Q: How does a small helical protein cover a largely greasy surface while satisfying the polar groups scattered through it? The target is a LysR family transcriptional regulator from Pseudomonadota, and the binder has 65 residues.

Target sequence: METAAAALQRAASRGAEPAGTVRVTASEVMGVEVLPPIFATLRERHPGLVLELALGSRVQDLLRREADIAVRMTPPEQGQLIARRVGSVQLGLHAHPAYLDRCGRPASFADMSGHTLIGFDMVTPFIRAGARRLGSISRDSFALRCDSDLAQLALMRAGAGIGICQLALARREPRLEPVLPGQIDWPLETWVAMHEDLRQNAACRVVFDALVDGLTRYIGA

Starting binder: FFFDDEDDERFLANLTFQFVVIFTGSAPKEEIREVFKEFAADYTSSKEQFERLMSNFDKLLELVD

In silico complex, binder last:
Amino acid sequence: METAAAALQRAASRGAEPAGTVRVTASEVMGVEVLPPIFATLRERHPGLVLELALGSRVQDLLRREADIAVRMTPPEQGQLIARRVGSVQLGLHAHPAYLDRCGRPASFADMSGHTLIGFDMVTPFIRAGARRLGSISRDSFALRCDSDLAQLALMRAGAGIGICQLALARREPRLEPVLPGQIDWPLETWVAMHEDLRQNAACRVVFDALVDGLTRYIGA
Amino acid sequence: FFFDDEDDERFLANLTFQFVVIFTGSAPKEEIREVFKEFAADYTSSKEQFERLMSNFDKLLELVD
Repeated sequence: METAAAALQRAASRGAEPAGTVRVTASEVMGVEVLPPIFATLRERHPGLVLELALGSRVQDLLRREADIAVRMTPPEQGQLIARRVGSVQLGLHAHPAYLDRCGRPASFADMSGHTLIGFDMVTPFIRAGARRLGSISRDSFALRCDSDLAQLALMRAGAGIGICQLALARREPRLEPVLPGQIDWPLETWVAMHEDLRQNAACRVVFDALVDGLTRYIGA
Repeated sequence: FFFDDEDDERFLANLTFQFVVIFTGSAPKEEIREVFKEFAADYTSSKEQFERLMSNFDKLLELVD
């Protein structure tokens, strides 16, 4: 008669041997800052997995089967996808403590115009169009503009100015101090999705479940 | 614009932030809102995206004295 402990150990051993290549897509920040520890644990537990990480989570990649699993920040609506909502992350304003020590900590939203702000350069045409309607501005507080979330994060970490960052990421490190906490946030949903045809693929299921678990811990932290 | 899903939401957050910061003090809040709403209508691809964008914009505008 097999004991319960022996049965559990045998089941865990069988689950430890999924193999093959699984391609995961994610946004820049999620793929660089959040997913790598999850991948490291997956590889330790399942050395037969080959994990591919592609930055840029587009739903067409799943539909074309150019990726197996995607970490997405909006609800996938396509009926061919299996999707799990993991939770919601919040975006908020952050800066390095050294920047804030030097330049002051904003006490209100009105103080933003006196600071070095980090934004998207792709917003510039909309600002120009707005200025034609609303009047010119004497100073552009967005003195640092780049269209990469990773670059914006790097600028914040370097103490270059105030930018938008996930609260959950910022809580993990002292280089990212909240600005106007509790006053400004933008919610982002977090989902893990894969094509329904992969439901029976053992390697994809293991990776999918690990992403859900790891992202749940990230959001809850 | 051909953003992925996350880039769209990050772009929209930055659009609201940059628009409010830049134009506060240059025009009355209602004028800022009406100009932004026209851009939002032209830019967004669904009613849900438009409503979410305007809700986020209005929350920021309420923080401005």

A: It needs to match both shape and polarity. Every structure and binding effect here is computed, not measured. Each round alters the template, the best binder so far.

Q: Would isoleucine in place of Thr16, tryptophan in place of Phe17 and methionine in place of Ile22 mature affinity?

A: No, predicted affinity erodes. Position 16 loses its hydrogen bond to target Trp186, and the larger ring at 17 also loses contact with that residue. Met22 trades target Ile137 for Arg139. A weaker hold on Trp186 may be the cost.

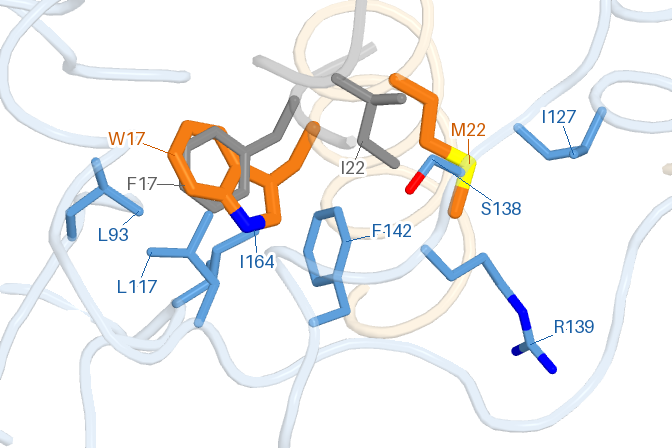
Tryptophan at 17 and methionine at 22 near target Leu93, Ile127 and Phe142, with old side chains gray, new ones orange and target residues blue. Each close-up shows one of several predicted models, with close polar atoms joined by dashes; the text goes by what most predictions agree on, which may be fewer bonds.

Q: Do leucine in place of Phe19, isoleucine in place of Ser26 and histidine in place of Glu48 reduce affinity?

A: Yes, modelled affinity decreases. Position 19 shifts from target Leu134 to Ile127, while Ile26 and His48 only graze the target, perhaps too little to repay the lost ring.

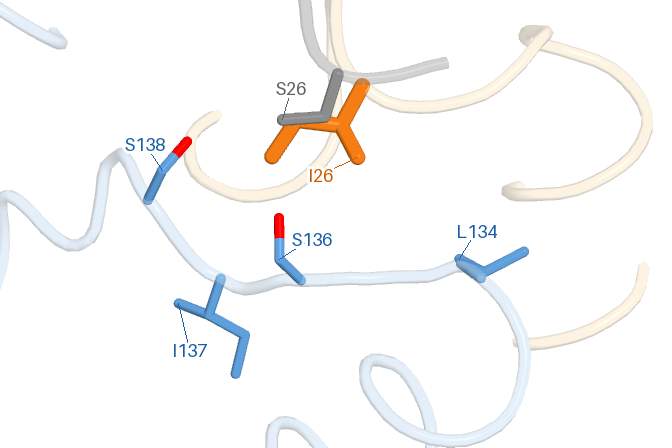
Isoleucine at 26 near target Leu134, Ser136 and Ser138.

Q: Good or bad for binding: histidine in place of Asp4, tyrosine in place of Arg10 and aspartate in place of Glu48?

A: Good, by prediction, and this becomes the template. Position 10 gives up its salt bridge to target Asp149, but the ring reaches target Val29, Leu91 and Leu188 and hydrogen-bonds to Gln166. Asp48 no longer crowds the like charge of target Glu77, and His4 makes no lasting contact. Better packing and less repulsion could both contribute.

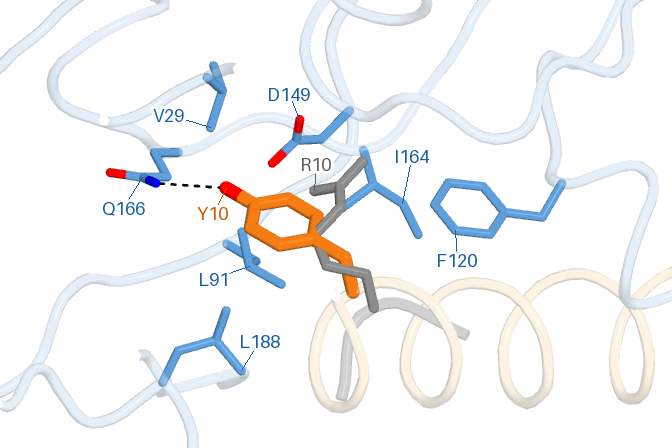
Tyrosine at 10 among target Leu91, Asp149, Gln166 and Leu188.

Q: What are asparagine in place of Asp8, tryptophan in place of Tyr43 and phenylalanine in place of Leu60 likely to do?

A: Likely nothing to predicted binding, so the template stays. Asn8 remains peripheral, Trp43 still meets target Phe126, and Phe60 adds target Ile184 to Phe109 and Trp186. The bigger side chains mostly repeat existing contacts.

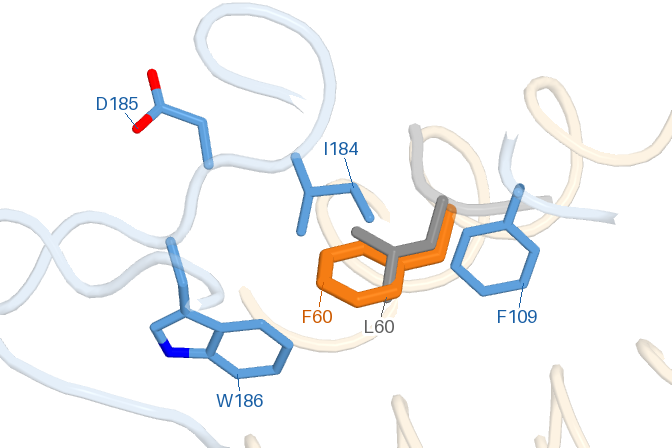
Phenylalanine at 60 beside target Phe109, Ile184 and Trp186.

Q: Is binding tighter or looser with methionine in place of Phe11, serine in place of Phe23 and tyrosine in place of Arg52?

A: Looser, as modelled. Met11 loses target Val123 and Phe126, and little Ser23 abandons most of the target patch from Ile127 to Ile137. Tyr52's hydrogen bond to the backbone of target Pro187 apparently cannot offset the lost packing.

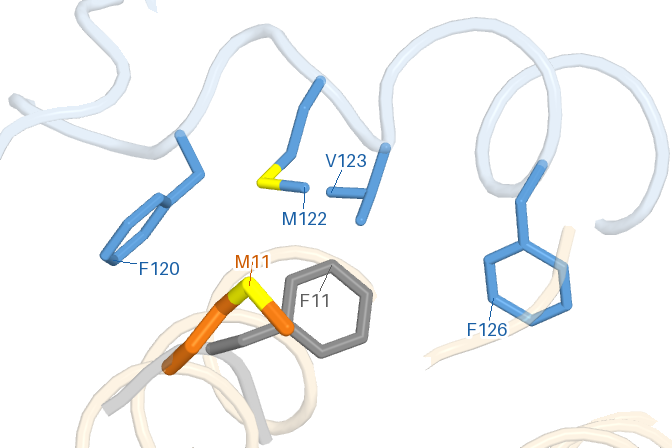
Methionine at 11 near target Phe120, Met122, Val123 and Phe126.

Q: Would glutamine in place of Asn14, methionine in place of Gln18 and isoleucine in place of Leu60 count as affinity maturation?

A: No, computed affinity erodes. Gln14 gains contacts and Ile60 keeps the same partners, but Met18 loses target Gly119, Val123 and the hydrogen bond to Phe120's backbone. Binder Phe17 and Val21 also leave target Phe142, suggesting a less snugly seated helix.

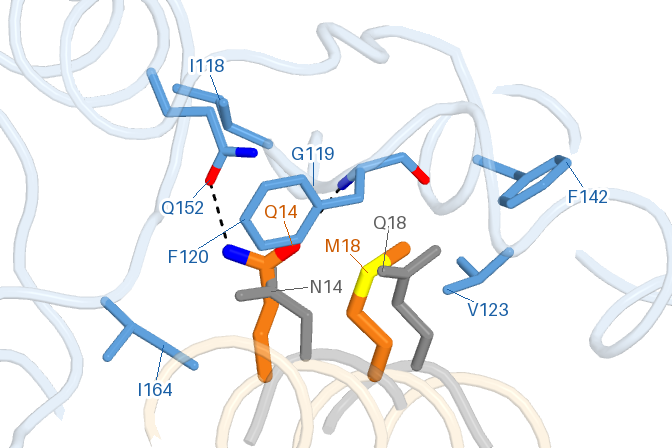
Glutamine at 14 and methionine at 18 near target Gly119, Phe120 and Phe142.

Q: Does affinity fall with methionine in place of Tyr10, isoleucine in place of Gln18 and tyrosine in place of Glu38?

A: Yes, it is predicted to fall, and the binder sits differently. Hydrogen bonds to target Gln166 and Phe120 disappear, as does the salt bridge to target Arg133. Together these polar links may set the binder's orientation.

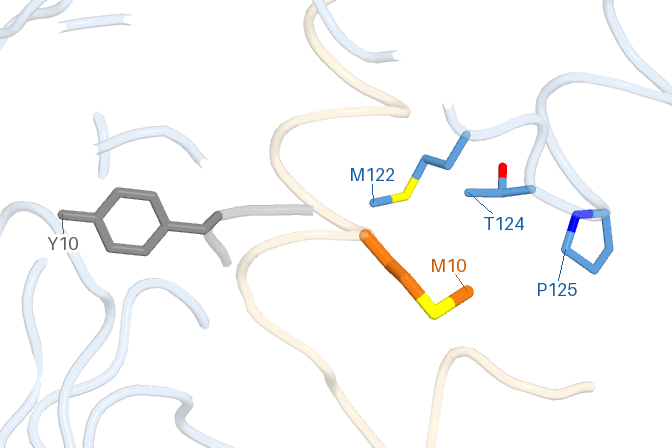
Methionine at 10 near target Met122, Thr124 and Pro125, with the old binder laid onto the new pose.

Q: Good or bad: arginine in place of Phe19, tyrosine in place of Asn56 and tyrosine in place of Lys59?

A: Bad, by a large predicted margin. Arg19 leaves target Leu134 for Phe126, plausibly a costly, greasy setting for a charge. Tyr56 still meets target Trp186, while position 59 loses its salt bridge to target Asp185.

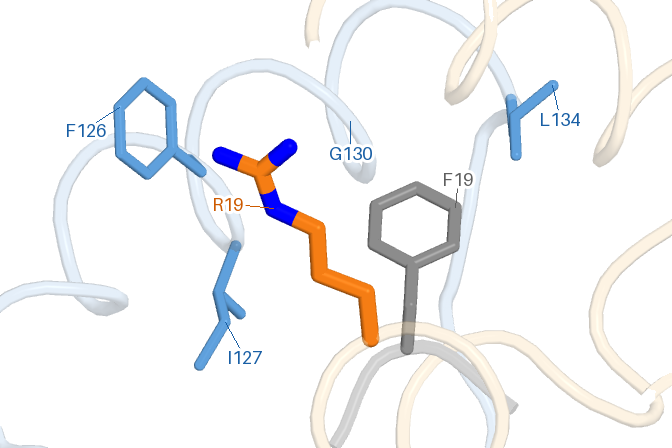
Arginine at 19 near target Phe126, Ile127 and Leu134.

Q: What is the likely effect of leucine in place of Phe39, lysine in place of Gln49 and serine in place of Lys59?

A: Likely none on computed binding, and the template stands. Leu39 keeps target Phe126 and Ala129, and Lys49 finds no stable partner. Ser59 drops the bridge to target Asp185, so that loss alone probably does not explain the previous round.

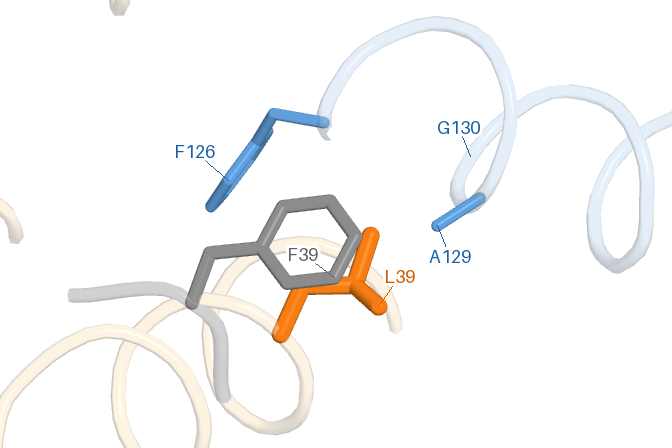
Leucine at 39 beside target Phe126, Ala129 and Gly130.

Q: Tighter or looser with aspartate in place of Asn14, methionine in place of Phe39 and leucine in place of Val64?

A: Neither; predicted affinity matches the template, which stays. Asp14 exchanges a hydrogen bond to target Gln152 for one to Phe120's backbone. Met39 and Leu64 preserve the existing nonpolar contacts.

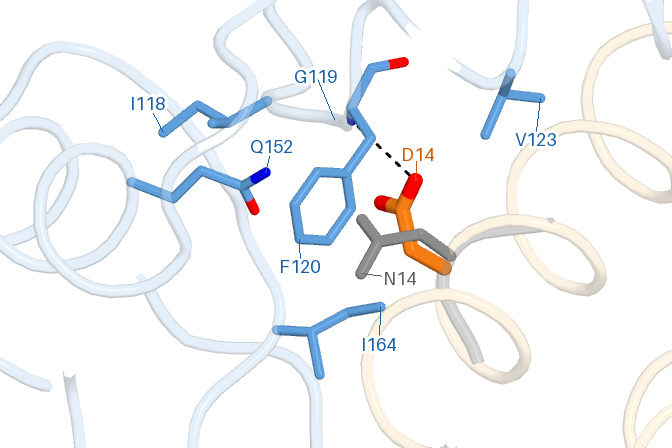
Aspartate at 14 near target Gly119, Phe120 and Gln152.

Q: Would phenylalanine in place of Glu6, glutamate in place of Asp7 and methionine in place of Gln18 mature affinity?

A: No, modelled affinity erodes. Phe6's backbone hydrogen-bonds to target Arg72 and Glu7 pairs with target Arg58, but the pose changes. Position 18 leaves its niche by target Phe120 for Phe126, and the new arrangement may fit less well.

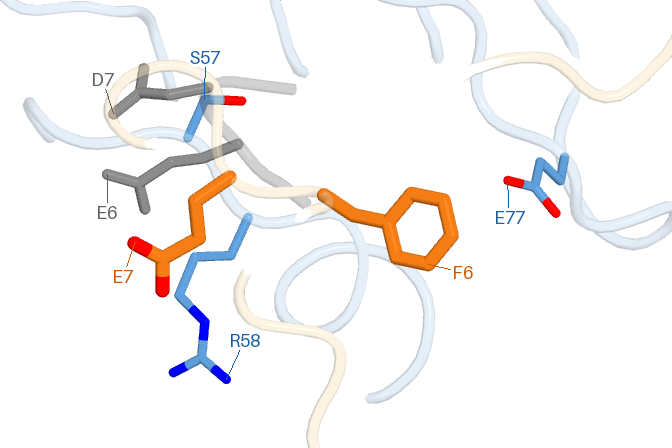
Phenylalanine at 6 and glutamate at 7 with target Ser57, Arg58 and Glu77, the old binder laid onto the new pose.

Q: Do glutamine in place of Asn14, leucine in place of Phe17 and isoleucine in place of Val21 reduce affinity?

A: Yes, a decrease is predicted. Gln14 bonds to the backbone of target Ile118, but Leu17 loses target Leu117 and Phe142, and Ile21 loses Phe142 too. Leucine probably underfills this hydrophobic pocket.

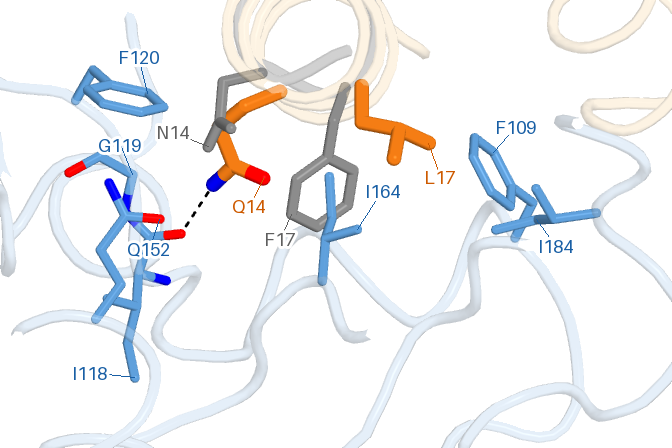
Leucine at 17 and glutamine at 14 near target Phe109, Ile118 and Ile164.

Q: Good or bad for binding: lysine in place of Ile22, leucine in place of Phe39 and serine in place of Asp48?

A: Good in the model, and all three join the template. Lys22 still lies against target Ile127 and adds backbone-mediated hydrogen bonding with target Ser138. Ser48 only brushes target Glu77, and Leu39 already appears in a neutral round. Lysine is thus a plausible contributor, though no variant isolates it.

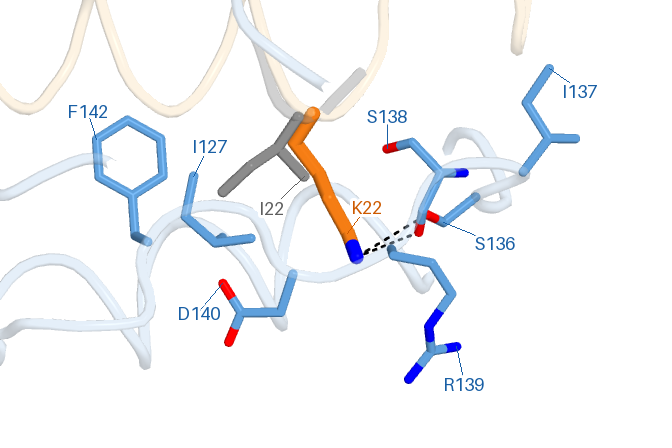
Lysine at 22 near target Ile127, Ser138 and Phe142.

Q: What are glutamate in place of Asn14, asparagine in place of Phe36 and arginine in place of Leu63 likely to do?

A: Likely diminish predicted binding greatly. The binder cannot be placed reliably, so no new contacts explain it. In the template these positions meet target Phe120, Phe126 and Phe109 respectively, where the more polar replacements may be hard to bury.

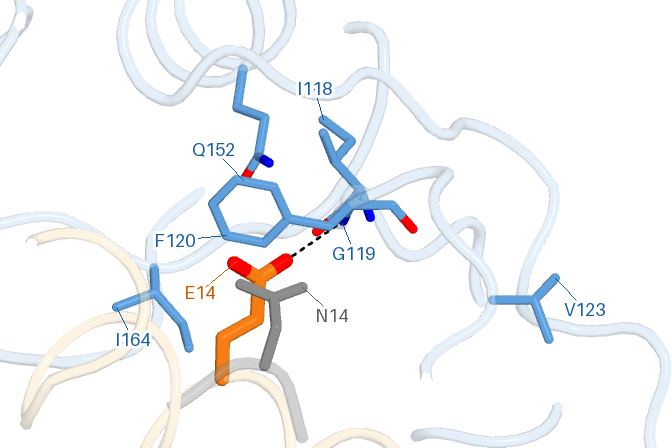
Glutamate at 14 with target Gly119, Phe120 and Gln152.

Q: Tighter or looser with aspartate in place of Glu9, methionine in place of Gln18 and serine in place of Ala41?

A: Neither, as computed, so the template stays. Asp9 hydrogen-bonds to target Thr74, and Ser41 stays off the interface. Met18 loses the bond to target Phe120 but nestles against target Leu117, Val123 and Phe142, so that bond seems dispensable here.

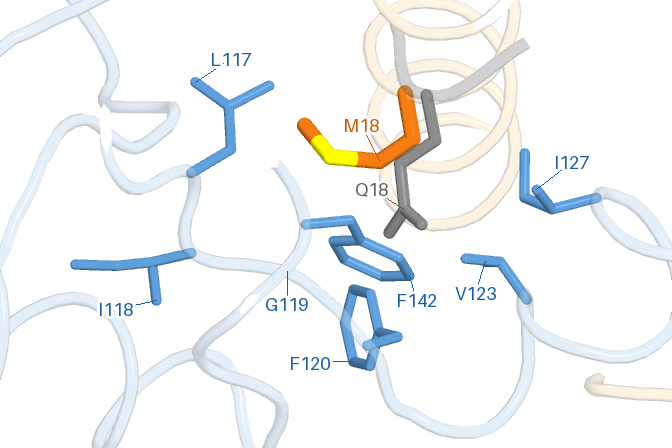
Methionine at 18 among target Leu117, Val123 and Phe142.

Q: Which design is best overall?

A: The one carrying His4, Tyr10, Lys22, Leu39 and Ser48. It is predicted to bind better than the start, with a confidently modelled interface.

Final binder: FFFHDEDDEYFLANLTFQFVVKFTGSAPKEEIREVFKELAADYTSSKSQFERLMSNFDKLLELVD

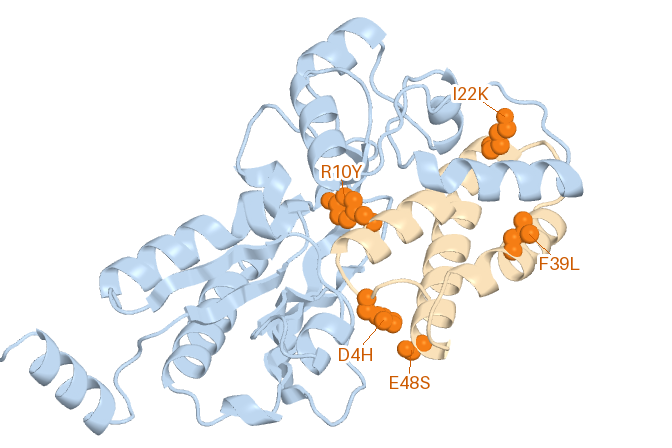
The final complex, target pale blue and binder pale orange, with side chains that differ from the start as orange spheres.

Q: What does this target want from a binder?

A: Substitutions come in groups, so individual preferences are inferences. The predictions favor a first helix with tyrosine at 10, combining packing with hydrogen bonding, and phenylalanines at 11, 17, 19 and 23 against the target's hydrophobic patches. They favor a short polar side chain at 14 and lysine at 22, where greasy surface meets polar backbone. Glutamine is the safer choice at 18, with methionine tolerated in one setting.

On the supporting helices, binder positions 39 and 60 accept more than one hydrophobic side chain. The predictions disfavor combinations that shrink the first helix's aromatic residues, enlarge 17, lengthen 14 or put a charge at 19.